How can an antibody grip a surface that offers so few side chains in places? This site on the iron-sulfur cluster assembly accessory protein from Vampirovibrio combines a glycine-rich strand, a largely hydrophobic helical patch and a cluster of charged residues. Backbone groups need hydrogen-bond partners, nonpolar surfaces need a close fit, and charges are costly to bury.

The target sequence is: MSETTTQTAPQDIVSVTEEAAKKVQEILSQSNDAGVRLGVIGGGCAGLQYDMKPEAAPTEGDIIQEAHGVKFFVHPMVVPYLKDTTLDFSNDMLDGGFKFINPNATSSCGCGSSFGV

The starting binder, an antibody Fv, is: VH: EVQLVESGGGLIQPGGSLRLSCSASEFNSIGYAPTWVRQAPGKGLEWVSIILLDGVTFYADSVKGRFSISRDDSRNTLYLQMNSLRAEDTAVYYCARAPFRLTFDGFYAAFDIWGQGTMVTVSS VL: QSALTQPPSASGSPGQSVTISCTGTRSDIGDDDLVSWYQQHPGKAPKLIISENDKLASGVPARFSGSKSGNRASLTVSGLQTEDEADYYCSSNADFDTEPVFGTGTKVTVL

A model of the two together, with the target as the first chain:
């Protein structure tokens, strides 16, 4: 029930849709992990790829954002890369899966990184 | 094709200051981080500094508190302000860019494009 | 300041294979750490040849390959050619508070 009292963020680091959170909860229930680490990978053809990994616990220094009852672990250095970004999940038959959406981004072949298994 | 060109090197006395510049044809790729790497004459490579978004910077222990990395996106230019220079700072200074990862493993960078370097000599 | 250990030199005849090792302590190259490799011809800037242990950089010939096991990384040049004569450096992963380290360098000579 507690956020780390020393790492309270004034606003959400990333916007998380209810659909994305539901899918994350399903995945975490299968792995007995406490939350999902968000990361970023540069060097793609058009910019950034985002990374998600279930983890049993946060690392010291993490910022913990809770959205829809799901914890997201974010290293402070990753925070600027998540600005104006929404994590969503699509059930679309042709384009399903987790999606990171940034309305300020140019077209990118690296948005929508896989969820780590 | 991205090209990097360093300038601002020269001869300086110990305790002096220099500002290096690195002009790029573009610095607009968010997934790449500007970097300085140096090489003393006849020696190997030594990482110096890197700058990420929102002024997030890293420095090698040997230069912390003396060197300051910065960027001016309007001019496509990376800077290295070097203060309190010492003889051991004598090196060719390379500007480079780094595709990077900030994941559960921490930070990883590879230096995929390099300039040709600018020589800094610190001598009495 | 630590450096990763490389042999100071290696040599081979054209067409042979040369393998260069890069070792450190577990704090320099751990199981999850990533290693990159650079080629440097005399008087020139370094050039990335391998990233993320075994990923060939753009434009680099396929005769270059990398591998990593434990705290040891290796660069192999198969089918050695005269233009492969250069200095080679490894570099280990940077964590958020730890500076990257480069190897001591290996001069490759083509006989």
């Amino acid at each position: 029930m507690s956020e780390t009292t020393t790492q309270t963020a004034p606003q959400d680091i990333v916007s998380v849709t209810e659909e994305a959170a539901k899918k994350v909860q399903e995945i975490l229930s299968q792995s007995n992990d406490a939350g999902v680490r968000l990361g970023v990978i540069g060097g793609g053809c058009a910019g950034l790829q985002y990374d998600m990994k279930p983890e049993a616990a946060p690392t010291e220094g993490d910022i913990i954002q809770e959205a829809h009852g799901v914890k997201f672990f974010v290293h402070p250095m990753v925070v600027p890369y998540l600005k104006d970004t929404t994590l969503d999940f699509s059930n679309d038959m042709l384009d399903g899966g987790f999606k990171f959406i940034n309305p300020n981004a140019t077209s990118s072949c690296g948005c929508g990184s896989s969820f780590g298994v | 094709e991205v090209q990097l060109v360093e300038s601002g090197g020269g001869l300086i006395q110990p305790g002096g200051s220099l500002r290096l510049s690195c002009s790029a044809s573009e610095f607009n790729s968010i997934g790449y981080a500007p970097t300085w790497v140096r090489q003393a004459p006849g020696k190997g490579l030594e990482w110096v500094s890197i700058i990420l978004l929102d002024g997030v910077t890293f420095y090698a222990d040997s230069v912390k508190g003396r060197f300051s990395i910065s960027r001016d996106d309007s001019r496509n230019t990376l800077y290295l302000q070097m203060n309190s220079l010492r003889a051991e700072d004598t090196a060719v200074y390379y500007c480079a860019r780094a595709p990077f990862r900030l994941t559960f493993d921490g930070f990883y960078a590879a230096f995929d494009i390099w300039g040709q370097g600018t020589m800094v000599t610190v001598s009495s | 300041q630590s450096a990763l250990t490389q042999p100071p030199s290696a040599s081979g005849s054209p067409g042979q294979s040369v393998t260069i090792s890069c070792t450190g302590t577990r704090s320099d190259i751990g199981d999850d750490d990533l290693v990159s490799w650079y080629q440097q011809h005399p008087g020139k800037a370094p050039k990335l040849i391998i990233s993320e242990n075994d990923k060939l950089a753009s434009g680099v010939p396929a005769r270059f390959s990398g591998s990593k096991s434990g705290n040891r990384a290796s660069l192999t040049v198969s089918g050695l050619q005269t233009e492969d004569e250069a200095d080679y450096y490894c570099s280990s992963n940077a964590d958020f508070d730890t500076e990257p380290v480069f190897g001591t360098g290996t001069k490759v000579t083509v006989l």

All structures and binding effects here are computed rather than measured, reflecting how a structure prediction model judges the interface. Residues are numbered sequentially along each chain. Each step alters the parent, meaning the best design so far.

## Step 1: Heavy-chain L53W and F104Y

Do heavy-chain L53W and F104Y together sacrifice binding strength?

Yes, predicted strength falls sharply. In the parent, L53 in CDR-H2 rests against target P80 and Y81 and hydrogen-bonds to Y81 through its backbone, while F104 in CDR-H3 meets target K53. The variant cannot be placed reliably. Tryptophan may crowd the helical patch, but neither replacement can be blamed alone.

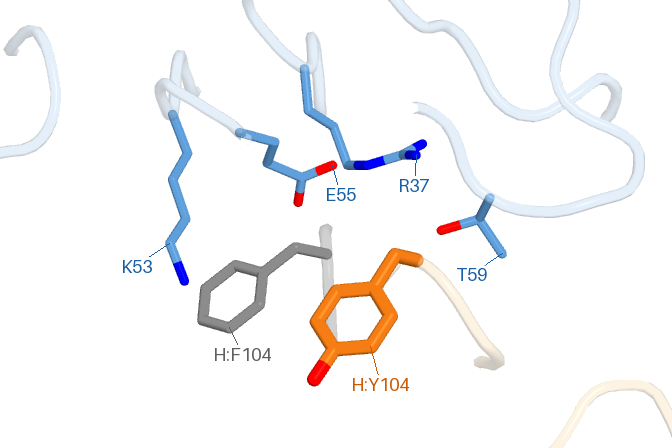
Heavy-chain F104Y, overlaid on the parent's pose, with the old side chain gray, the new one orange and target R37, K53, E55 and T59 blue. Dashes in these pictures mark polar contacts in a single prediction; the description keeps to bonds found in a majority of the models.

## Step 2: Heavy-chain D54L

If the binder carried heavy-chain D54L, would it bind more strongly?

No, it is predicted to bind far more weakly. The CDR-H2 aspartate lies against target P80. Leucine might seem a natural partner for that nonpolar ring, yet no dependable binding arrangement emerges.

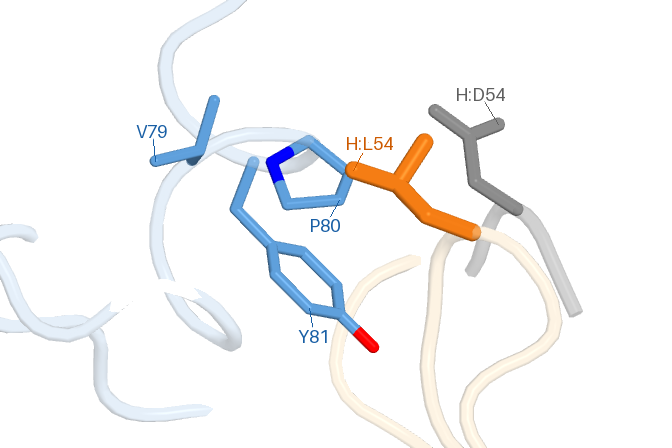
Heavy-chain D54L, overlaid on the parent's pose, with target V79, P80 and Y81.

## Step 3: Heavy-chain D54W

Does the heavy-chain D54W variant hold the target more tightly?

Seemingly not; its modelled grip loosens greatly. Aromatic rings often stack on proline, but no reliable pose replaces the aspartate's contact with target P80. With two hydrophobic replacements failing, this loop may need a small or polar residue here.

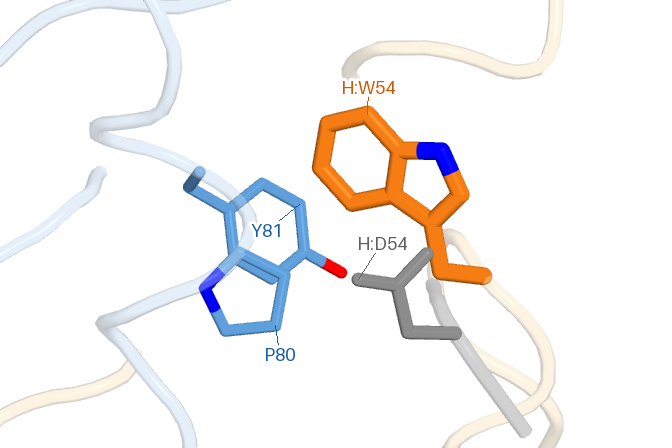
Heavy-chain D54W with target P80 and Y81.

## Step 4: Heavy-chain R101E

What consequence does heavy-chain R101E have for binding?

Predicted binding becomes much weaker. The CDR-H3 arginine leans on target I41, whereas the glutamate variant has no settled placement. Its shorter side chain may lose that packing, and its negative charge may repel target D51.

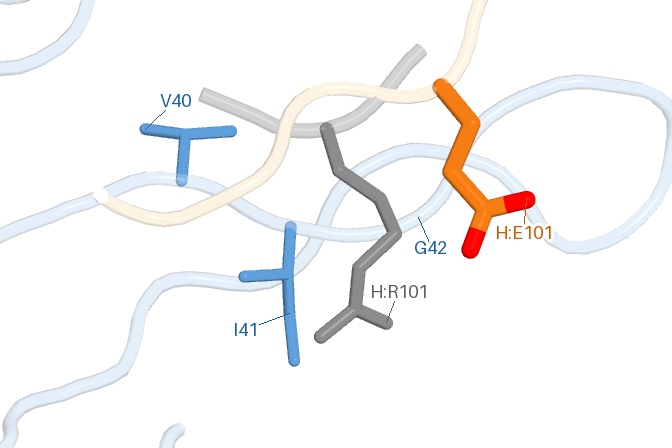
Heavy-chain R101E with target V40, I41 and G42.

## Step 5: Heavy-chain T103H

What happens to binding when the binder carries heavy-chain T103H?

It is expected to deteriorate severely. This CDR-H3 threonine fits against target I41 and D51, and histidine leaves the pose uncertain. The ring is plausibly too bulky so close to the target's strands.

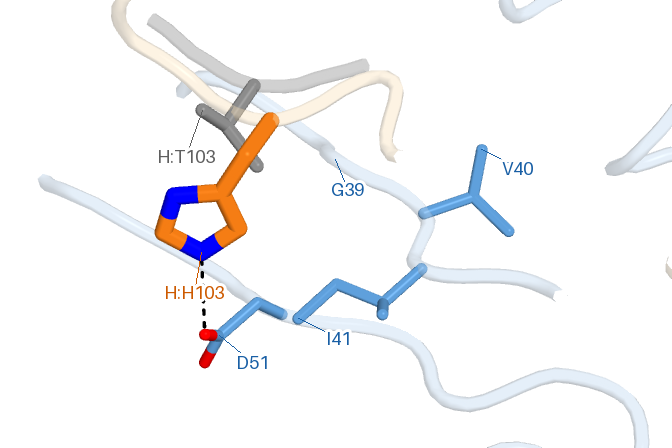
Heavy-chain T103H with target G39, V40, I41 and D51.

## Step 6: Heavy-chain G31S and L102T

How do heavy-chain G31S and L102T affect affinity?

Computed affinity is about the same, so the parent stays. S31 in CDR-H1 keeps its backbone hydrogen bond to target G43 and adds contact with G47. T102 in CDR-H3 gains a further hydrogen bond to the backbone of target V40 and still meets M77, but trades packing against V40 and Y81 for V78.

Nearby, heavy-chain R101 gains a salt bridge to target D51, while heavy-chain T103 and F104 lose their packing. The gains and losses may cancel.

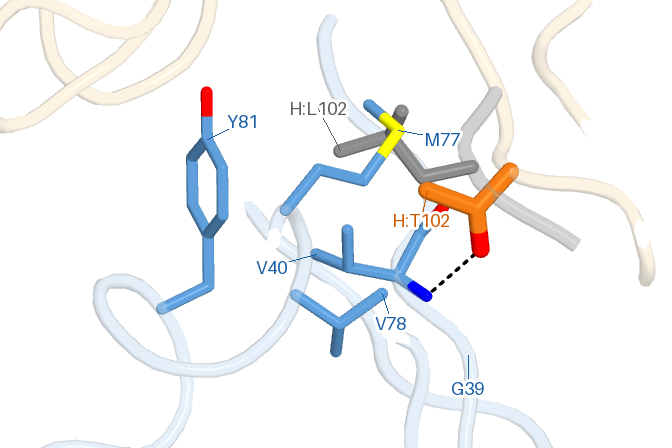
Heavy-chain L102T with target V40, M77, V78 and Y81.

## Step 7: Heavy-chain I30V

Does heavy-chain I30V sacrifice binding strength?

No, predicted strength improves, and this variant becomes the parent. Valine keeps the branched, nonpolar character of this CDR-H1 position with one carbon fewer. Both residues touch target L48, so the contacts do not explain the gain.

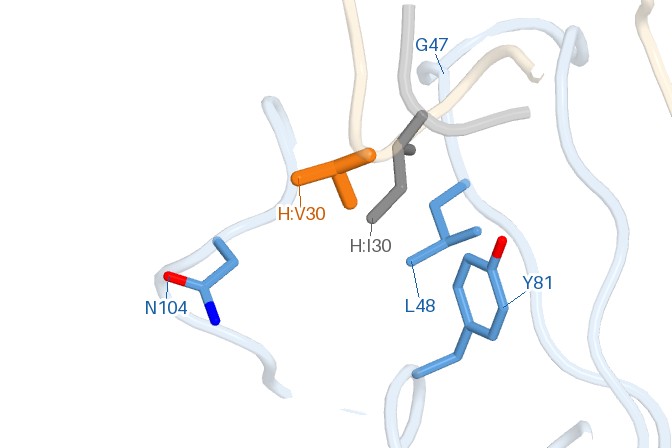
Heavy-chain I30V with target G47, L48, Y81 and N104.

## Step 8: Heavy-chain L52F

If the binder carried heavy-chain L52F, would binding get stronger?

No, modelled binding would weaken greatly. The CDR-H2 leucine only grazes target M77 and Y81, while phenylalanine presses against both. Heavy-chain V56 also reaches target M77, but heavy-chain T103 loses target I41. In this parent, extra bulk at the helical patch may disturb the fit along the strand.

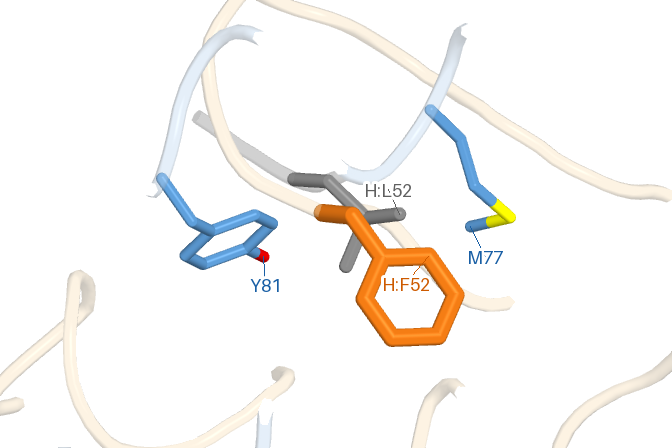
Heavy-chain L52F with target M77 and Y81.

## Step 9: Heavy-chain G31L

Does the heavy-chain G31L variant hold on more tightly?

Seemingly not; its predicted grip loosens. Leucine retains the backbone hydrogen bond to target G43 and adds contacts with G47, L48 and S107. Despite touching more of the target, it may be too large to sit comfortably there.

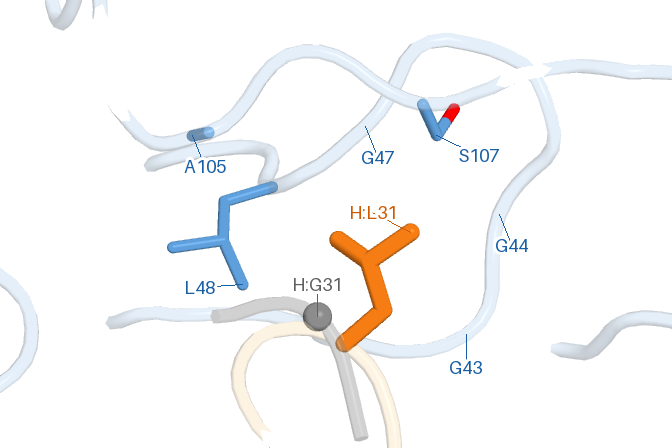
Heavy-chain G31L with target G43, G47, L48 and S107.

## Step 10: Heavy-chain G31A

What does heavy-chain G31A do to binding?

Computed binding becomes stronger, and G31A joins I30V in the parent. Alanine preserves the backbone bond to target G43 and touches G47, while heavy-chain L52 settles against target Y81. A methyl group apparently fills a space too tight for leucine. Serine reaches the same target residue in step 6, but its own effect is not isolated there.

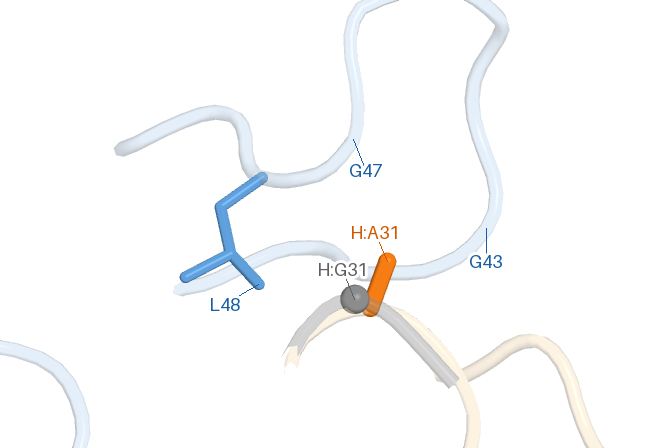
Heavy-chain G31A with target G43, G47 and L48.

## Step 11: Heavy-chain F104H

What happens when the binder carries heavy-chain F104H?

Binding is predicted to stay level, leaving the parent unchanged. Histidine lies against target K53 as phenylalanine does, although heavy-chain L52 eases away from target Y81. A smaller, more polar ring seems acceptable in these charged surroundings.

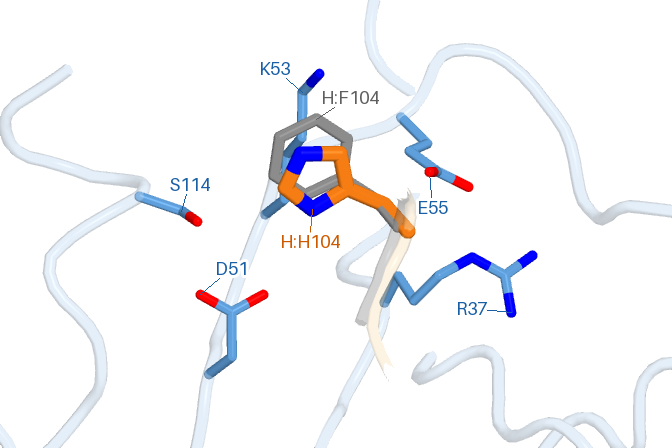
Heavy-chain F104H with target R37, D51, K53 and E55.

## Step 12: Light-chain T98E

What is the effect of light-chain T98E on affinity?

None is discernible in the prediction, and the replacement is not kept. Neither residue at this CDR-L3 position makes lasting contact with the target, so the added charge presumably faces solvent.

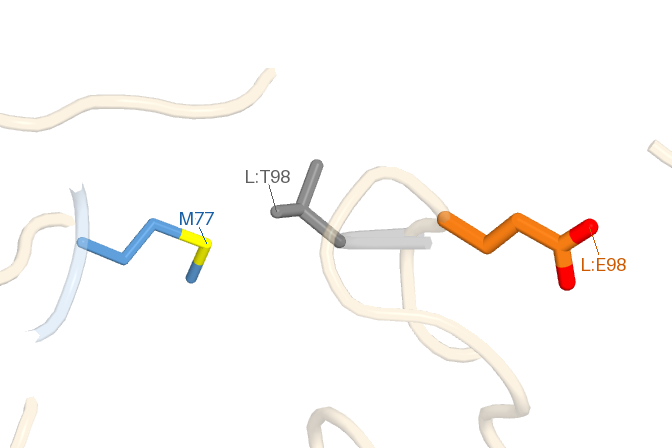
Light-chain T98E with target M77.

## Step 13: Heavy-chain F100K

Does heavy-chain F100K cost binding strength?

Yes, the predicted loss is large. This CDR-H3 phenylalanine pairs its backbone with target G42 and nestles against G42 and Y81. With lysine, no trustworthy pose remains, perhaps because a flexible, charged side chain cannot substitute for a flat, nonpolar ring.

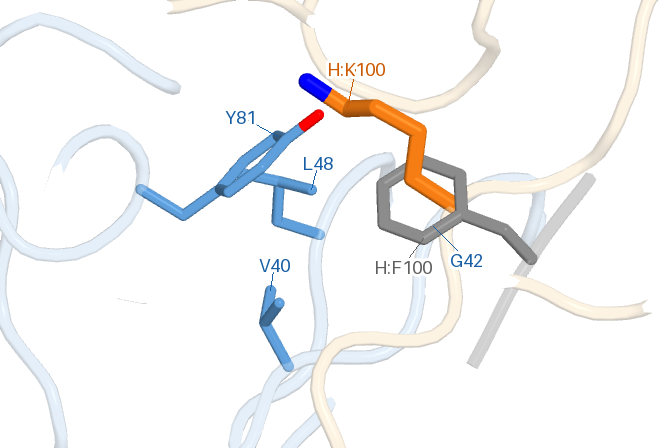
Heavy-chain F100K, overlaid on the parent's pose, with target V40, G42, L48 and Y81.

## Step 14: Heavy-chain F104D

Would binding get stronger with heavy-chain F104D?

No, predicted binding would stay about the same, so phenylalanine remains. Aspartate keeps the contact with target K53 and adds a salt bridge to it, but also approaches the target's acidic D51 and E55. Repulsion may offset the attraction.

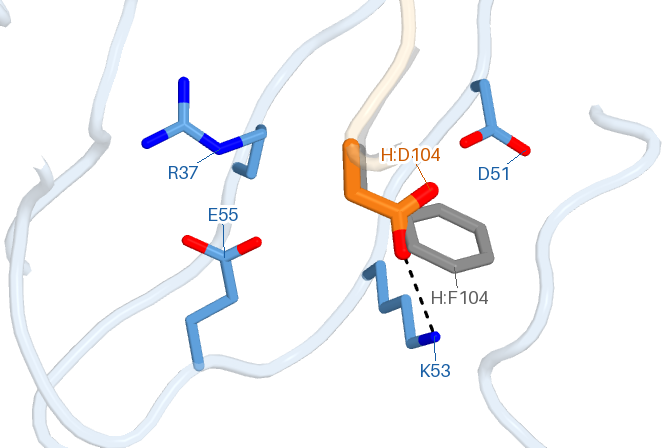
Heavy-chain F104D with target R37, D51, K53 and E55.

## Step 15: Heavy-chain F58L and light-chain F96Y

Does a variant with heavy-chain F58L and light-chain F96Y hold the target more tightly?

Seemingly yes; modelled binding improves, and both replacements enter the parent. In CDR-H2, leucine merely brushes target M77, where phenylalanine makes fuller contact. In CDR-L3, tyrosine keeps the contacts with target H75 and M77 while adding a hydroxyl group. The pair may ease the fit around the methionine, but neither earns the credit alone.

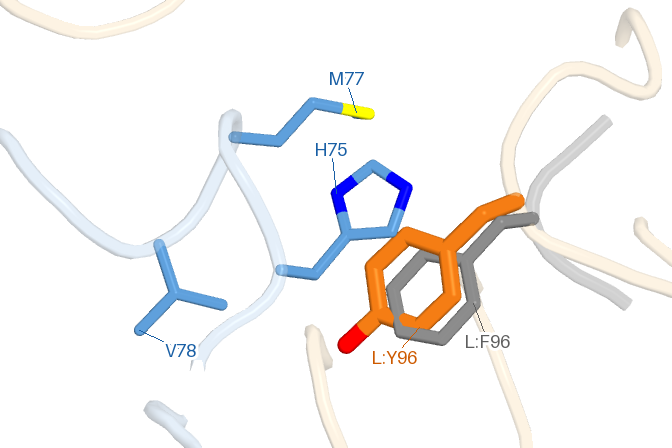
Light-chain F96Y with target H75, M77 and V78.

## Step 16: Heavy-chain L52F and F104H

What consequence do heavy-chain L52F and F104H have together?

Predicted binding is essentially unchanged, and neither is carried forward. Heavy-chain F52 again meets target M77 and Y81, and heavy-chain V56 gains contact with M77 as heavy-chain F107 loses it. The histidine stays against target K53 and hydrogen-bonds to D51.

The large penalty of step 8 is absent. Heavy-chain F58L may have made room, or the histidine's hydrogen bond may compensate, but these variants cannot settle the cause.

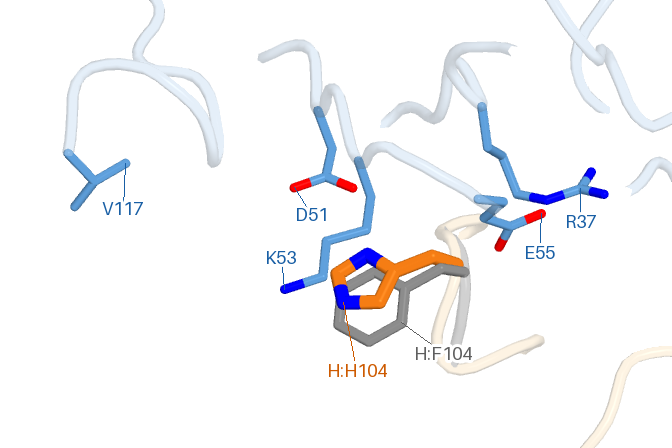
Heavy-chain F104H with target R37, D51, K53, E55 and V117.

## Step 17: Heavy-chain Y32R and D54L

What happens to binding with heavy-chain Y32R and D54L?

It is predicted to deteriorate sharply. The CDR-H1 tyrosine covers target G43 and hydrogen-bonds to its backbone, whereas arginine finds no stable partner. Leucine meets target Y81 and V117 instead of P80.

The binder also shifts. Heavy-chain A31 loses target G43 and G47, heavy-chain L53 leaves target P80 for L48 and V117, and heavy-chain V56 takes over at P80. Either replacement could contribute, though D54L is already damaging alone in step 2.

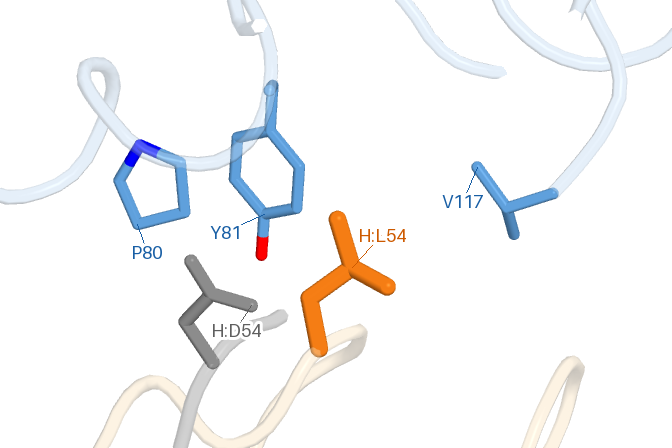
Heavy-chain D54L with target P80, Y81 and V117.

## The resulting design

The best design comes from step 15 and carries heavy-chain I30V, G31A and F58L with light-chain F96Y. Its interface is confidently modelled, and its predicted binding is far better than that of the starting binder.

Its sequence is: VH: EVQLVESGGGLIQPGGSLRLSCSASEFNSVAYAPTWVRQAPGKGLEWVSIILLDGVTLYADSVKGRFSISRDDSRNTLYLQMNSLRAEDTAVYYCARAPFRLTFDGFYAAFDIWGQGTMVTVSS VL: QSALTQPPSASGSPGQSVTISCTGTRSDIGDDDLVSWYQQHPGKAPKLIISENDKLASGVPARFSGSKSGNRASLTVSGLQTEDEADYYCSSNADYDTEPVFGTGTKVTVL

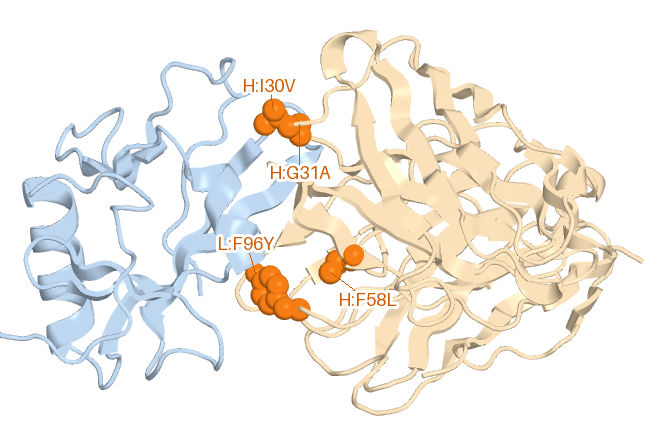
The whole final complex, with the target pale blue, the binder pale orange and side chains that differ from the start as orange spheres.

## What does this target want from a binder?

The predictions favor backbone pairing along the glycine-rich strand, with heavy-chain L102, F100 and A31 bonded to target V40, G42 and G43 respectively, and heavy-chain Y32 also holding G43. Beside this pairing they prefer compact nonpolar residues: valine at heavy-chain 30 and alanine at 31.

At the helical patch, they favor heavy-chain L53, F100 and L102 against target Y81, and the combination of heavy-chain L58 and light-chain Y96 near target M77. Small, polar heavy-chain D54 and T103 and long, positive R101 are worth preserving. Heavy-chain 104 tolerates phenylalanine, histidine or aspartate, and light-chain 98 accepts glutamate.

The predictions discourage large hydrophobic residues at heavy-chain 31 and 54, lysine at 100, a reversed charge at 101 and histidine at 103, while phenylalanine at 52 is neutral at best. Overall, they reward small adjustments of fit more than added bulk or extra contacts.